Side-chain replacements in a nanobody against a Pseudomonas iron ABC transporter substrate-binding protein

The target was an iron ABC transporter substrate-binding protein from Pseudomonas: MRNLIPALALMVAVLAGCQSGPSPQEQAEQNLWVSQVLHQIALFKTFPEEARVRNLHGIVKVAFVLDAKGNLLRQRITEHSGSPLFLAVAQQIVTDASPMPAPPSWVLENGEIEVVAPFVFVPGEDPCGLCQ

The starting nanobody, numbered sequentially, was: EVQLVESGGGLVQAGGSLRLSCAASGRTVSDLLTGWFRQAPGKERTFVARITPGDGSTYYADSVKGRFTISRDNAKNTVYLQMNSLKPEDTAIYYCAAASLSPSSPPKAYWGQGTQVTVSS

Here is the predicted structure of the unmutated complex.
């Protein structure tokens, strides 16, 4: 089967305010910020050697909370499929990417913002330069 | 579409200095989040330093703070890692990496081929 574009398919859900949606300018600012967070996380993505040797795959969704300066406050795994070897890897990636770009002030609730990011681990399609 | 080429690695005595260069092509380096990572034999790759696009804010791993300096020369489209007070534990292959923070691009990191740094005691 021909592979498509697997390596780091991040889907980020930012919890918008429950009242009214952001202005067009605020939405653009939020989209830029989310992109910055995802691209920074991509720098830290790794693929464990044991998983590579055993040809394992997995998906891990991580919810992480940032403060107003982009520091990681806490994180948790919200969903997992495939190999459990990727659980600690996904959390370490989020930890290593901190501090992340500071969120726009208007997205914060009580000085915090929660982000949910899926980490997709597919053998042979790892975008790591070390895996060539 | 970004290409990165590292240079400047080599053998150096403990306490010495070395400067690594990362020449970028395909994109202007000031538009990229650029950084250095290293991998010692048998270990996972670890973060060393990064420089943000635009204003050039810098961040360092605790193990290198005060000894290493990341910088950017926009005219040469090059990022540098100045390594001072080198220790044997700094021995590793050093990789340059970059990411575009543009929302029009999918999240992806670009990596160089690496340059060996060996610090002898």
């Amino acid at each position: 089967m021909r592979n498509l574009i697997p390596a780091l398919a991040l889907m980020v859900a930012v919890l918008a305010g429950c009242q009214s949606g952001p202005s067009p300018q605020e939405q653009a600012e939020q989209n830029l910020w989310v992109s910055q967070v995802l691209h920074q996380i991509a720098l830290f993505k790794t693929f464990p050697e044991e998983a590579r040797v055993r040809n394992l795959h997995g998906i891990v969704k991580v919810a992480f909370v940032l403060d107003a300066k982009g520091n990681l406050l806490r994180q948790r795994i919200t969903e997992h499929s495939g190999s459990p070897l990727f659980l600690a890897v996904a959390q370490q990636i989020v930890t290593d990417a901190s501090p992340m770009p500071a969120p726009p002030s208007w997205v914060l609730e009580n000085g915090e913002i929660e982000v949910v990011a899926p980490f997709v681990f597919v053998p042979g399609e790892d975008p790591c330069g070390l895996c060539q | 579409e970004v290409q990165l080429v590292e240079s400047g690695g080599g053998l150096v005595q403990a306490g010495g200095s070395l400067r690594l260069s990362c020449a970028a092509s395909g994109r202007t380096v000031s538009d990229l989040l650029t950084g250095w990572f290293r991998q010692a034999p048998g270990k996972e790759r670890t973060f060393v330093a990064r420089i943000t696009p635009g204003d050039g804010s810098t961040y360092y791993a605790d193990s290198v703070k005060g000894r290493f300096t990341i910088s950017r020369d926009n005219a040469k489209n090059t990022v540098y890692l100045q390594m001072n007070s080198l220790k044997p534990e700094d021995t590793a292959i050093y990789y340059c990496a970059a990411a575009s923070l543009s929302p029009s691009s999918p999240p992806k990191a670009y990596w160089g081929q690496g340059t060996q740094v060996t610090v002898s005691s």

All structures and binding changes here were computed, and none was measured in the lab.

Trial 1. With alanine in place of Leu101 in the nanobody's CDR3, predicted affinity improved. Leucine had rested against target Gln36 and His39. Alanine kept the Gln36 contact and made a backbone hydrogen bond to target Ser35, which binder Pro103 now also touched. The smaller side chain probably let the loop settle against this helix, and the variant became the current lead.

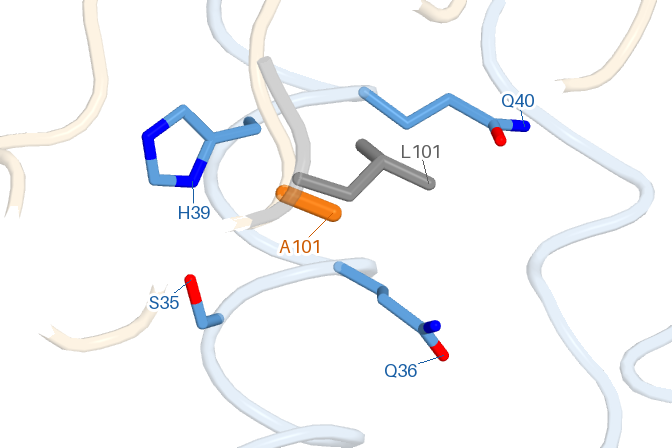
Alanine in place of Leu101 near target Ser35, Gln36 and His39, with the old side chain gray, the new one orange and target residues blue. Dashes in these pictures mark polar contacts in a single prediction; only those that persist from model to model count as bonds in the text.

Trial 2. Scoring lysine in place of Arg50 in CDR2 suggested much poorer binding. Arginine had lain against target Phe44 and hydrogen-bonded to the backbone of target Pro99, whereas the variant could not be placed reliably. Since lysine kept the charge, arginine's reach and flat guanidinium group likely mattered.

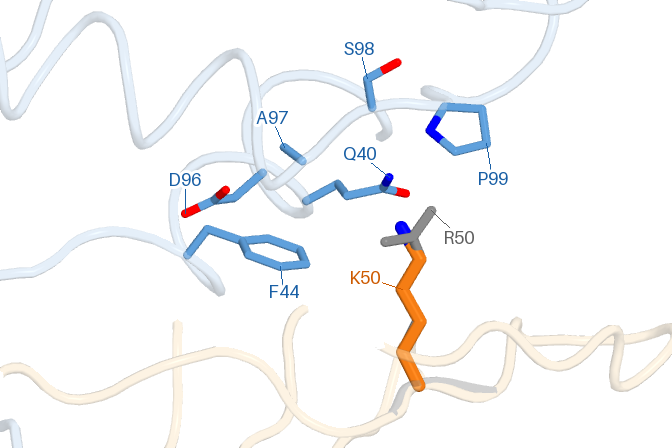
Lysine in place of Arg50, overlaid on the earlier pose, with target Gln40, Phe44 and Pro99.

Trial 3. Arginine in place of Ser102 plus valine in place of Pro103, both in CDR3, was predicted to be strongly unfavorable. The serine's backbone had bonded to target Ser35, and the proline had touched target Leu32 and Ser35. No dependable complex emerged. Added bulk or lost loop rigidity could have been responsible.

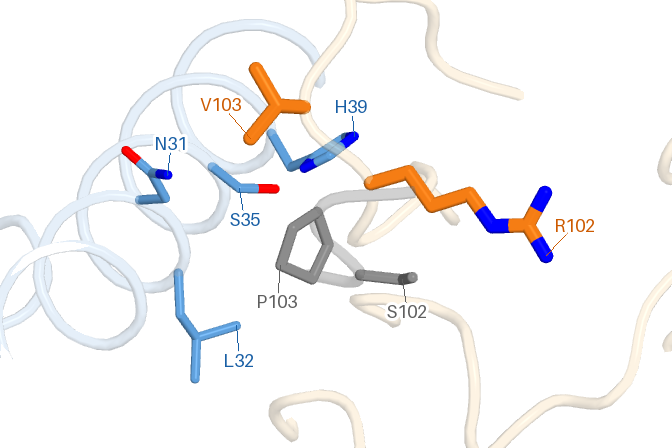
Arginine and valine in place of Ser102 and Pro103, with target Leu32 and Ser35.

Trial 4. With valine in place of Tyr59 in CDR2, modelled affinity declined. Tyrosine had packed against target Pro99, and the variant's position was uncertain. Aromatic rings pair well with proline, and valine was probably too short to substitute.

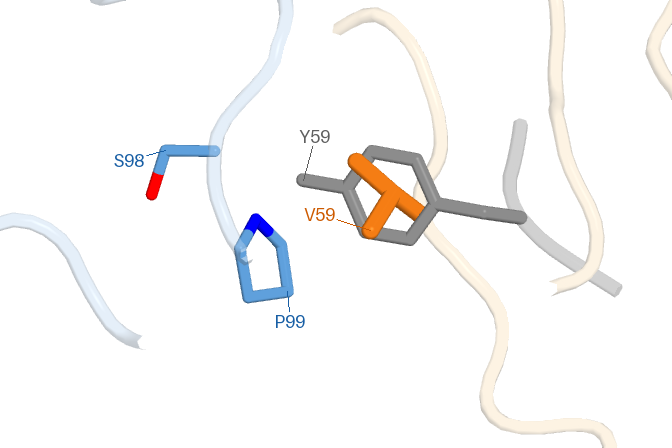
Valine in place of Tyr59, with target Ser98 and Pro99.

Trial 5. Scoring tyrosine in place of Ser105 with glutamate in place of Pro107, both in CDR3, suggested far weaker binding. Serine had only grazed target His39, while proline had sat against target Leu38 and His39. The variant found no convincing binding position. A charge beside leucine or a bulky ring in the loop may have disrupted the fit.

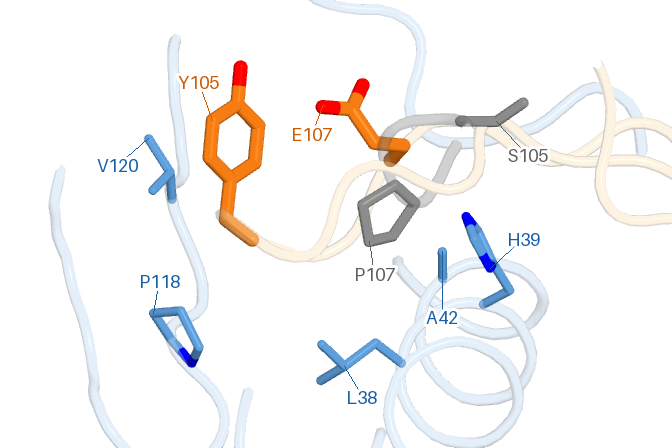
Tyrosine and glutamate in place of Ser105 and Pro107, with target Leu38 and His39.

Trial 6. Asparagine in place of Ala99 plus tyrosine in place of Ser100, both in CDR3, was computed to be strongly favorable. Asparagine kept alanine's contact with target His39 and added a hydrogen bond to that residue's backbone, while tyrosine retained serine's backbone bond to His39. Binder Ala101 now touched His39 too, and binder Pro103 traded target Ser35 for Asn31. The added bond was a plausible cause, though neither replacement was tested alone. Both joined Ala101 in the current lead.

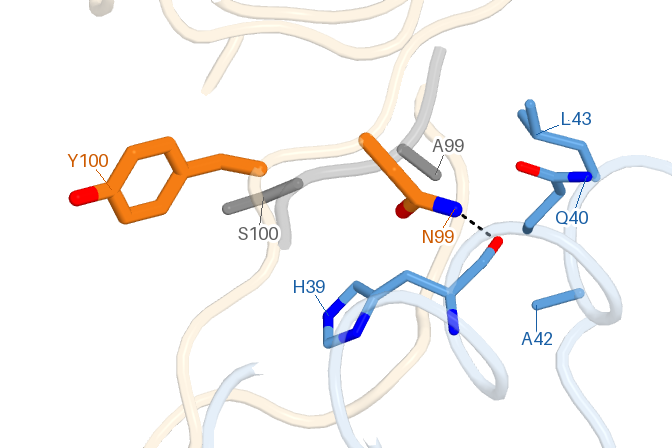
Asparagine and tyrosine in place of Ala99 and Ser100, with target His39 and Leu43.

Trial 7. With leucine in place of binder Asn99, predicted affinity fell sharply, and no reliable arrangement was found. Leucine, though similar in size, lacked the amide for bonding to the target His39 backbone, which suggested that this site rewarded polarity.

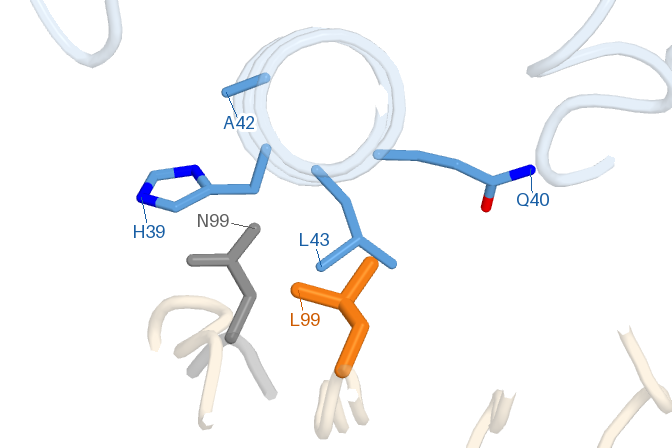
Leucine in place of Asn99, with target His39, Gln40 and Leu43.

Trial 8. Scoring aspartate in place of binder Tyr100 with leucine in place of Ala101 suggested much poorer binding. The nanobody shifted: position 100 lost its bond to target His39 and had no stable partner, and position 101 left target Gln36 and His39 for target Pro99 and Pro101. Binder Ser102 and Pro106 also lost their backbone bonds to the helix. New contacts from binder Phe47 and Arg50 to target Asp96 apparently did not compensate.

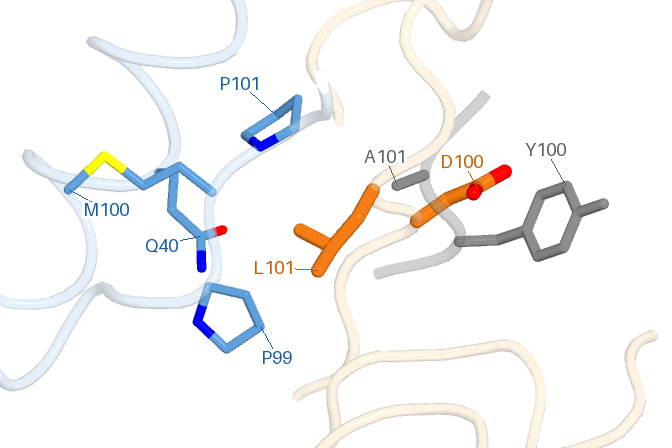
Aspartate and leucine in place of Tyr100 and Ala101, with the old binder overlaid on the new pose near target Pro99 and Pro101.

Trial 9. Leucine in place of binder Ala101, on its own, was predicted to be strongly unfavorable. Alanine had touched target Gln36 and His39, but leucine met only Gln36. Together with trial 1, this suggested that a small residue fitted better against the helix.

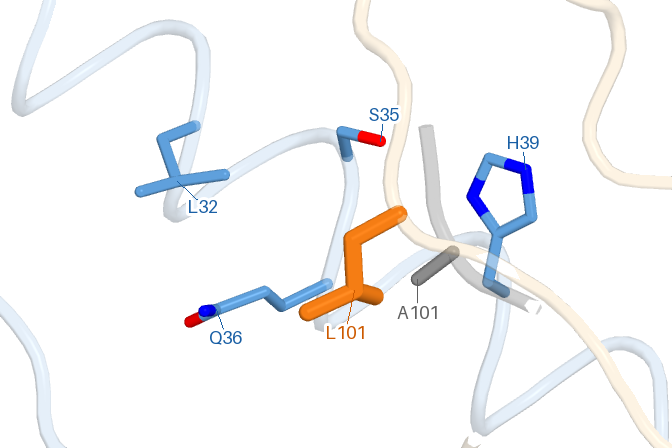
Leucine in place of Ala101, with target Gln36 and His39.

Trial 10. With tyrosine in place of binder Ser102, computed affinity dropped steeply. The backbone bond to target Ser35 survived, and binder framework Tyr95 gained a contact with target Leu130, so the contacts did not explain the loss.

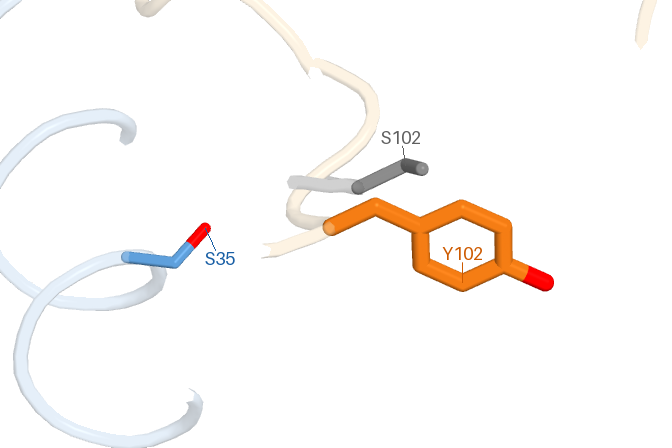
Tyrosine in place of Ser102, with target Ser35.

Trial 11. Scoring leucine in place of Ala101 with arginine in place of Lys108, both in CDR3, suggested far poorer binding. Lysine had formed a salt bridge with target Asp126 and lain against target Cys128 and Cys131, whereas arginine only brushed target Ala42 and Asp126. Position 101 again lost target His39, and binder Pro103 lost target Asn31. Because leucine alone had been very costly, arginine's share was unclear.

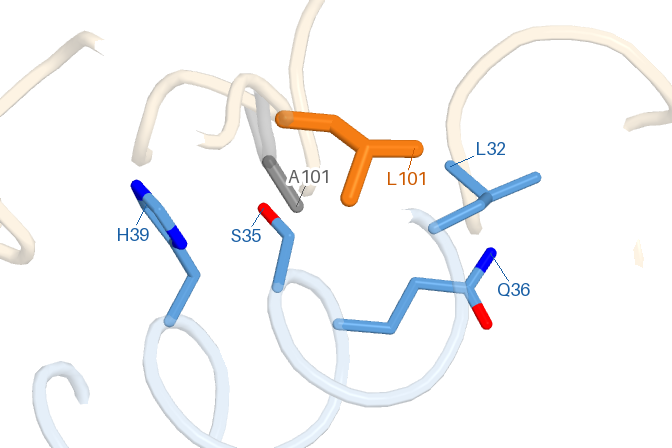
Leucine in place of Ala101, with target Ser35, Gln36 and His39.

Trial 12. Aspartate in place of binder Ser102 plus alanine in place of Pro107 was modelled as strongly unfavorable. Aspartate kept the backbone bond to target Ser35, but of proline's target partners, Leu38, His39 and Leu130, alanine retained only His39. Binder Ala101 lost its own His39 contact. The thinner packing may have outweighed new contacts from binder Arg50 to target Ala97 and from binder Pro103 to target Ser35, though the added charge could also have contributed.

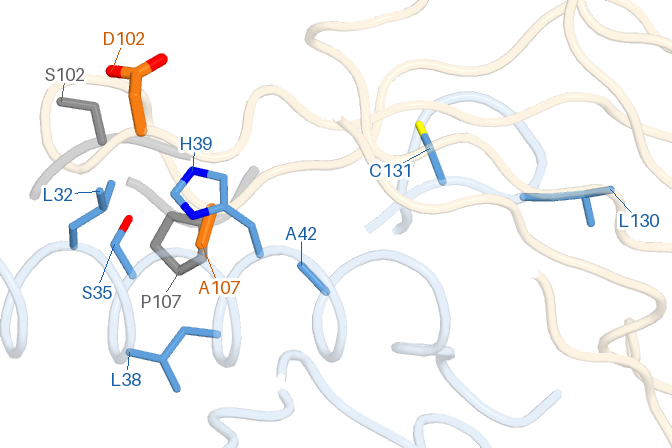
Aspartate and alanine in place of Ser102 and Pro107, with target Ser35, Leu38, His39 and Leu130.

Trial 13. With leucine in place of binder Asn99 and aspartate in place of Tyr100, expected affinity declined greatly. Both old residues had hydrogen-bonded to target His39, and the variant had no well-defined placement. Leucine alone had done likewise in trial 7, so little could be concluded about aspartate.

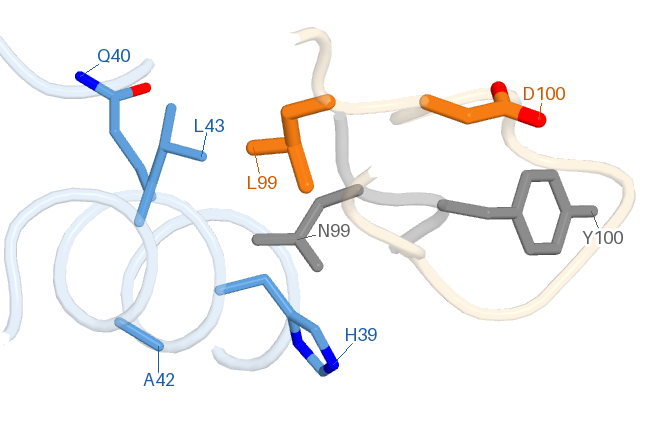
Leucine and aspartate in place of Asn99 and Tyr100, with target His39 and Leu43.

Trial 14. Scoring leucine in place of binder Asn99 with arginine in place of Lys108 suggested much weaker binding. The old residues had held target His39 and Asp126, respectively, and the new complex was too uncertain to interpret. Losing the asparagine was probably enough to account for this.

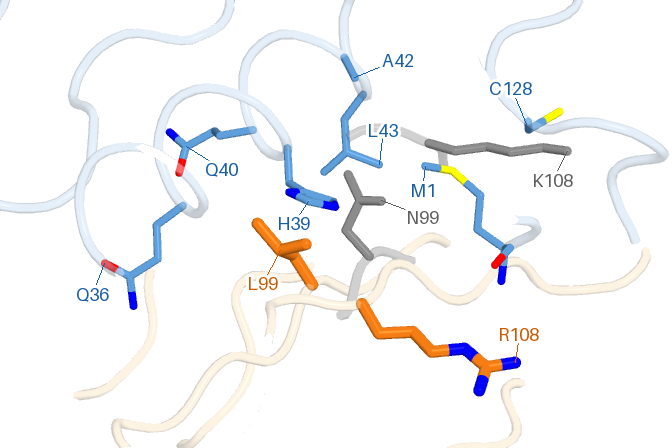
Leucine and arginine in place of Asn99 and Lys108, with target His39, Ala42 and Cys128.

Trial 15. Threonine in place of binder Arg50 was predicted to be strongly unfavorable. In the current lead, arginine had hydrogen-bonded to target Gln40 and the target Pro99 backbone while resting on target Phe44. With threonine, as with lysine earlier, no trustworthy complex emerged, probably because neither could reproduce arginine's combination of packing and hydrogen bonding.

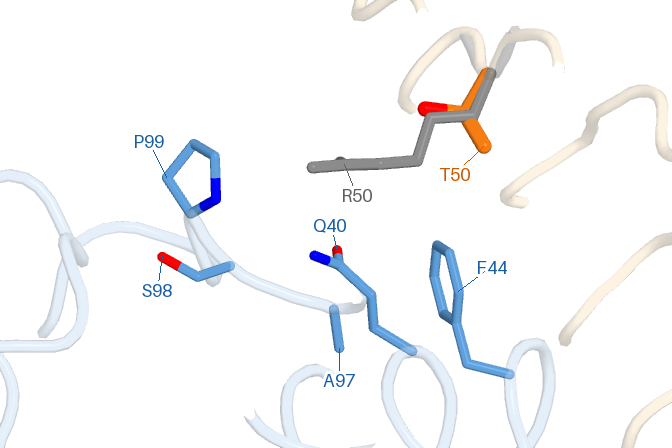
Threonine in place of Arg50, overlaid on the earlier pose, with target Gln40, Phe44 and Pro99.

The best design overall came from trial 6 and carried Asn99, Tyr100 and Ala101. Its predicted binding was far better than that of the starting nanobody, with moderate confidence in the modelled interface.

Its sequence was: EVQLVESGGGLVQAGGSLRLSCAASGRTVSDLLTGWFRQAPGKERTFVARITPGDGSTYYADSVKGRFTISRDNAKNTVYLQMNSLKPEDTAIYYCAANYASPSSPPKAYWGQGTQVTVSS

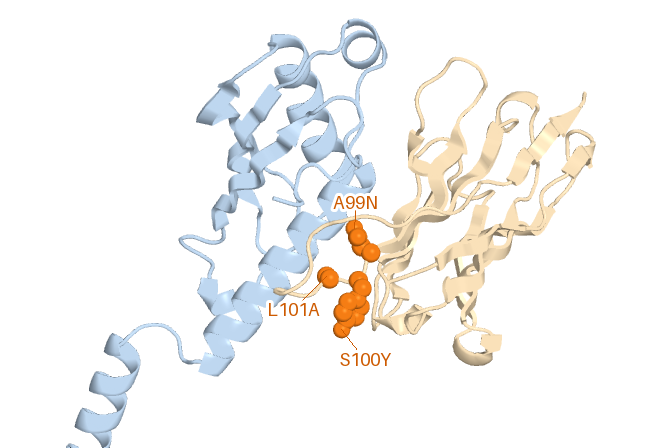
The whole final complex, with the target pale blue, the binder pale orange and the side chains that differ from the start as orange spheres.

The predictions favored a CDR3 fitted closely to the target helix around Ser35 and His39. On the binder, that meant a hydrogen-bonding asparagine at 99, accompanied by tyrosine at 100, a small residue at 101, and backbone bonds from 100, 102 and 106. Prolines at 103 and 107 supplied packing, and Lys108 paired with target Asp126, although none of these three was tested alone.

Outside CDR3, the predictions favored arginine at binder position 50 and an aromatic ring at 59, both meeting target Pro99. Binder Leu33, Phe37, Phe47 and CDR3 Ala109, which were never varied, covered the hydrophobic patch at target Leu43 and Phe44. The clearest replacements to avoid were leucine at 99 or 101, tyrosine at 102, lysine or threonine at 50 and, less severely, valine at 59.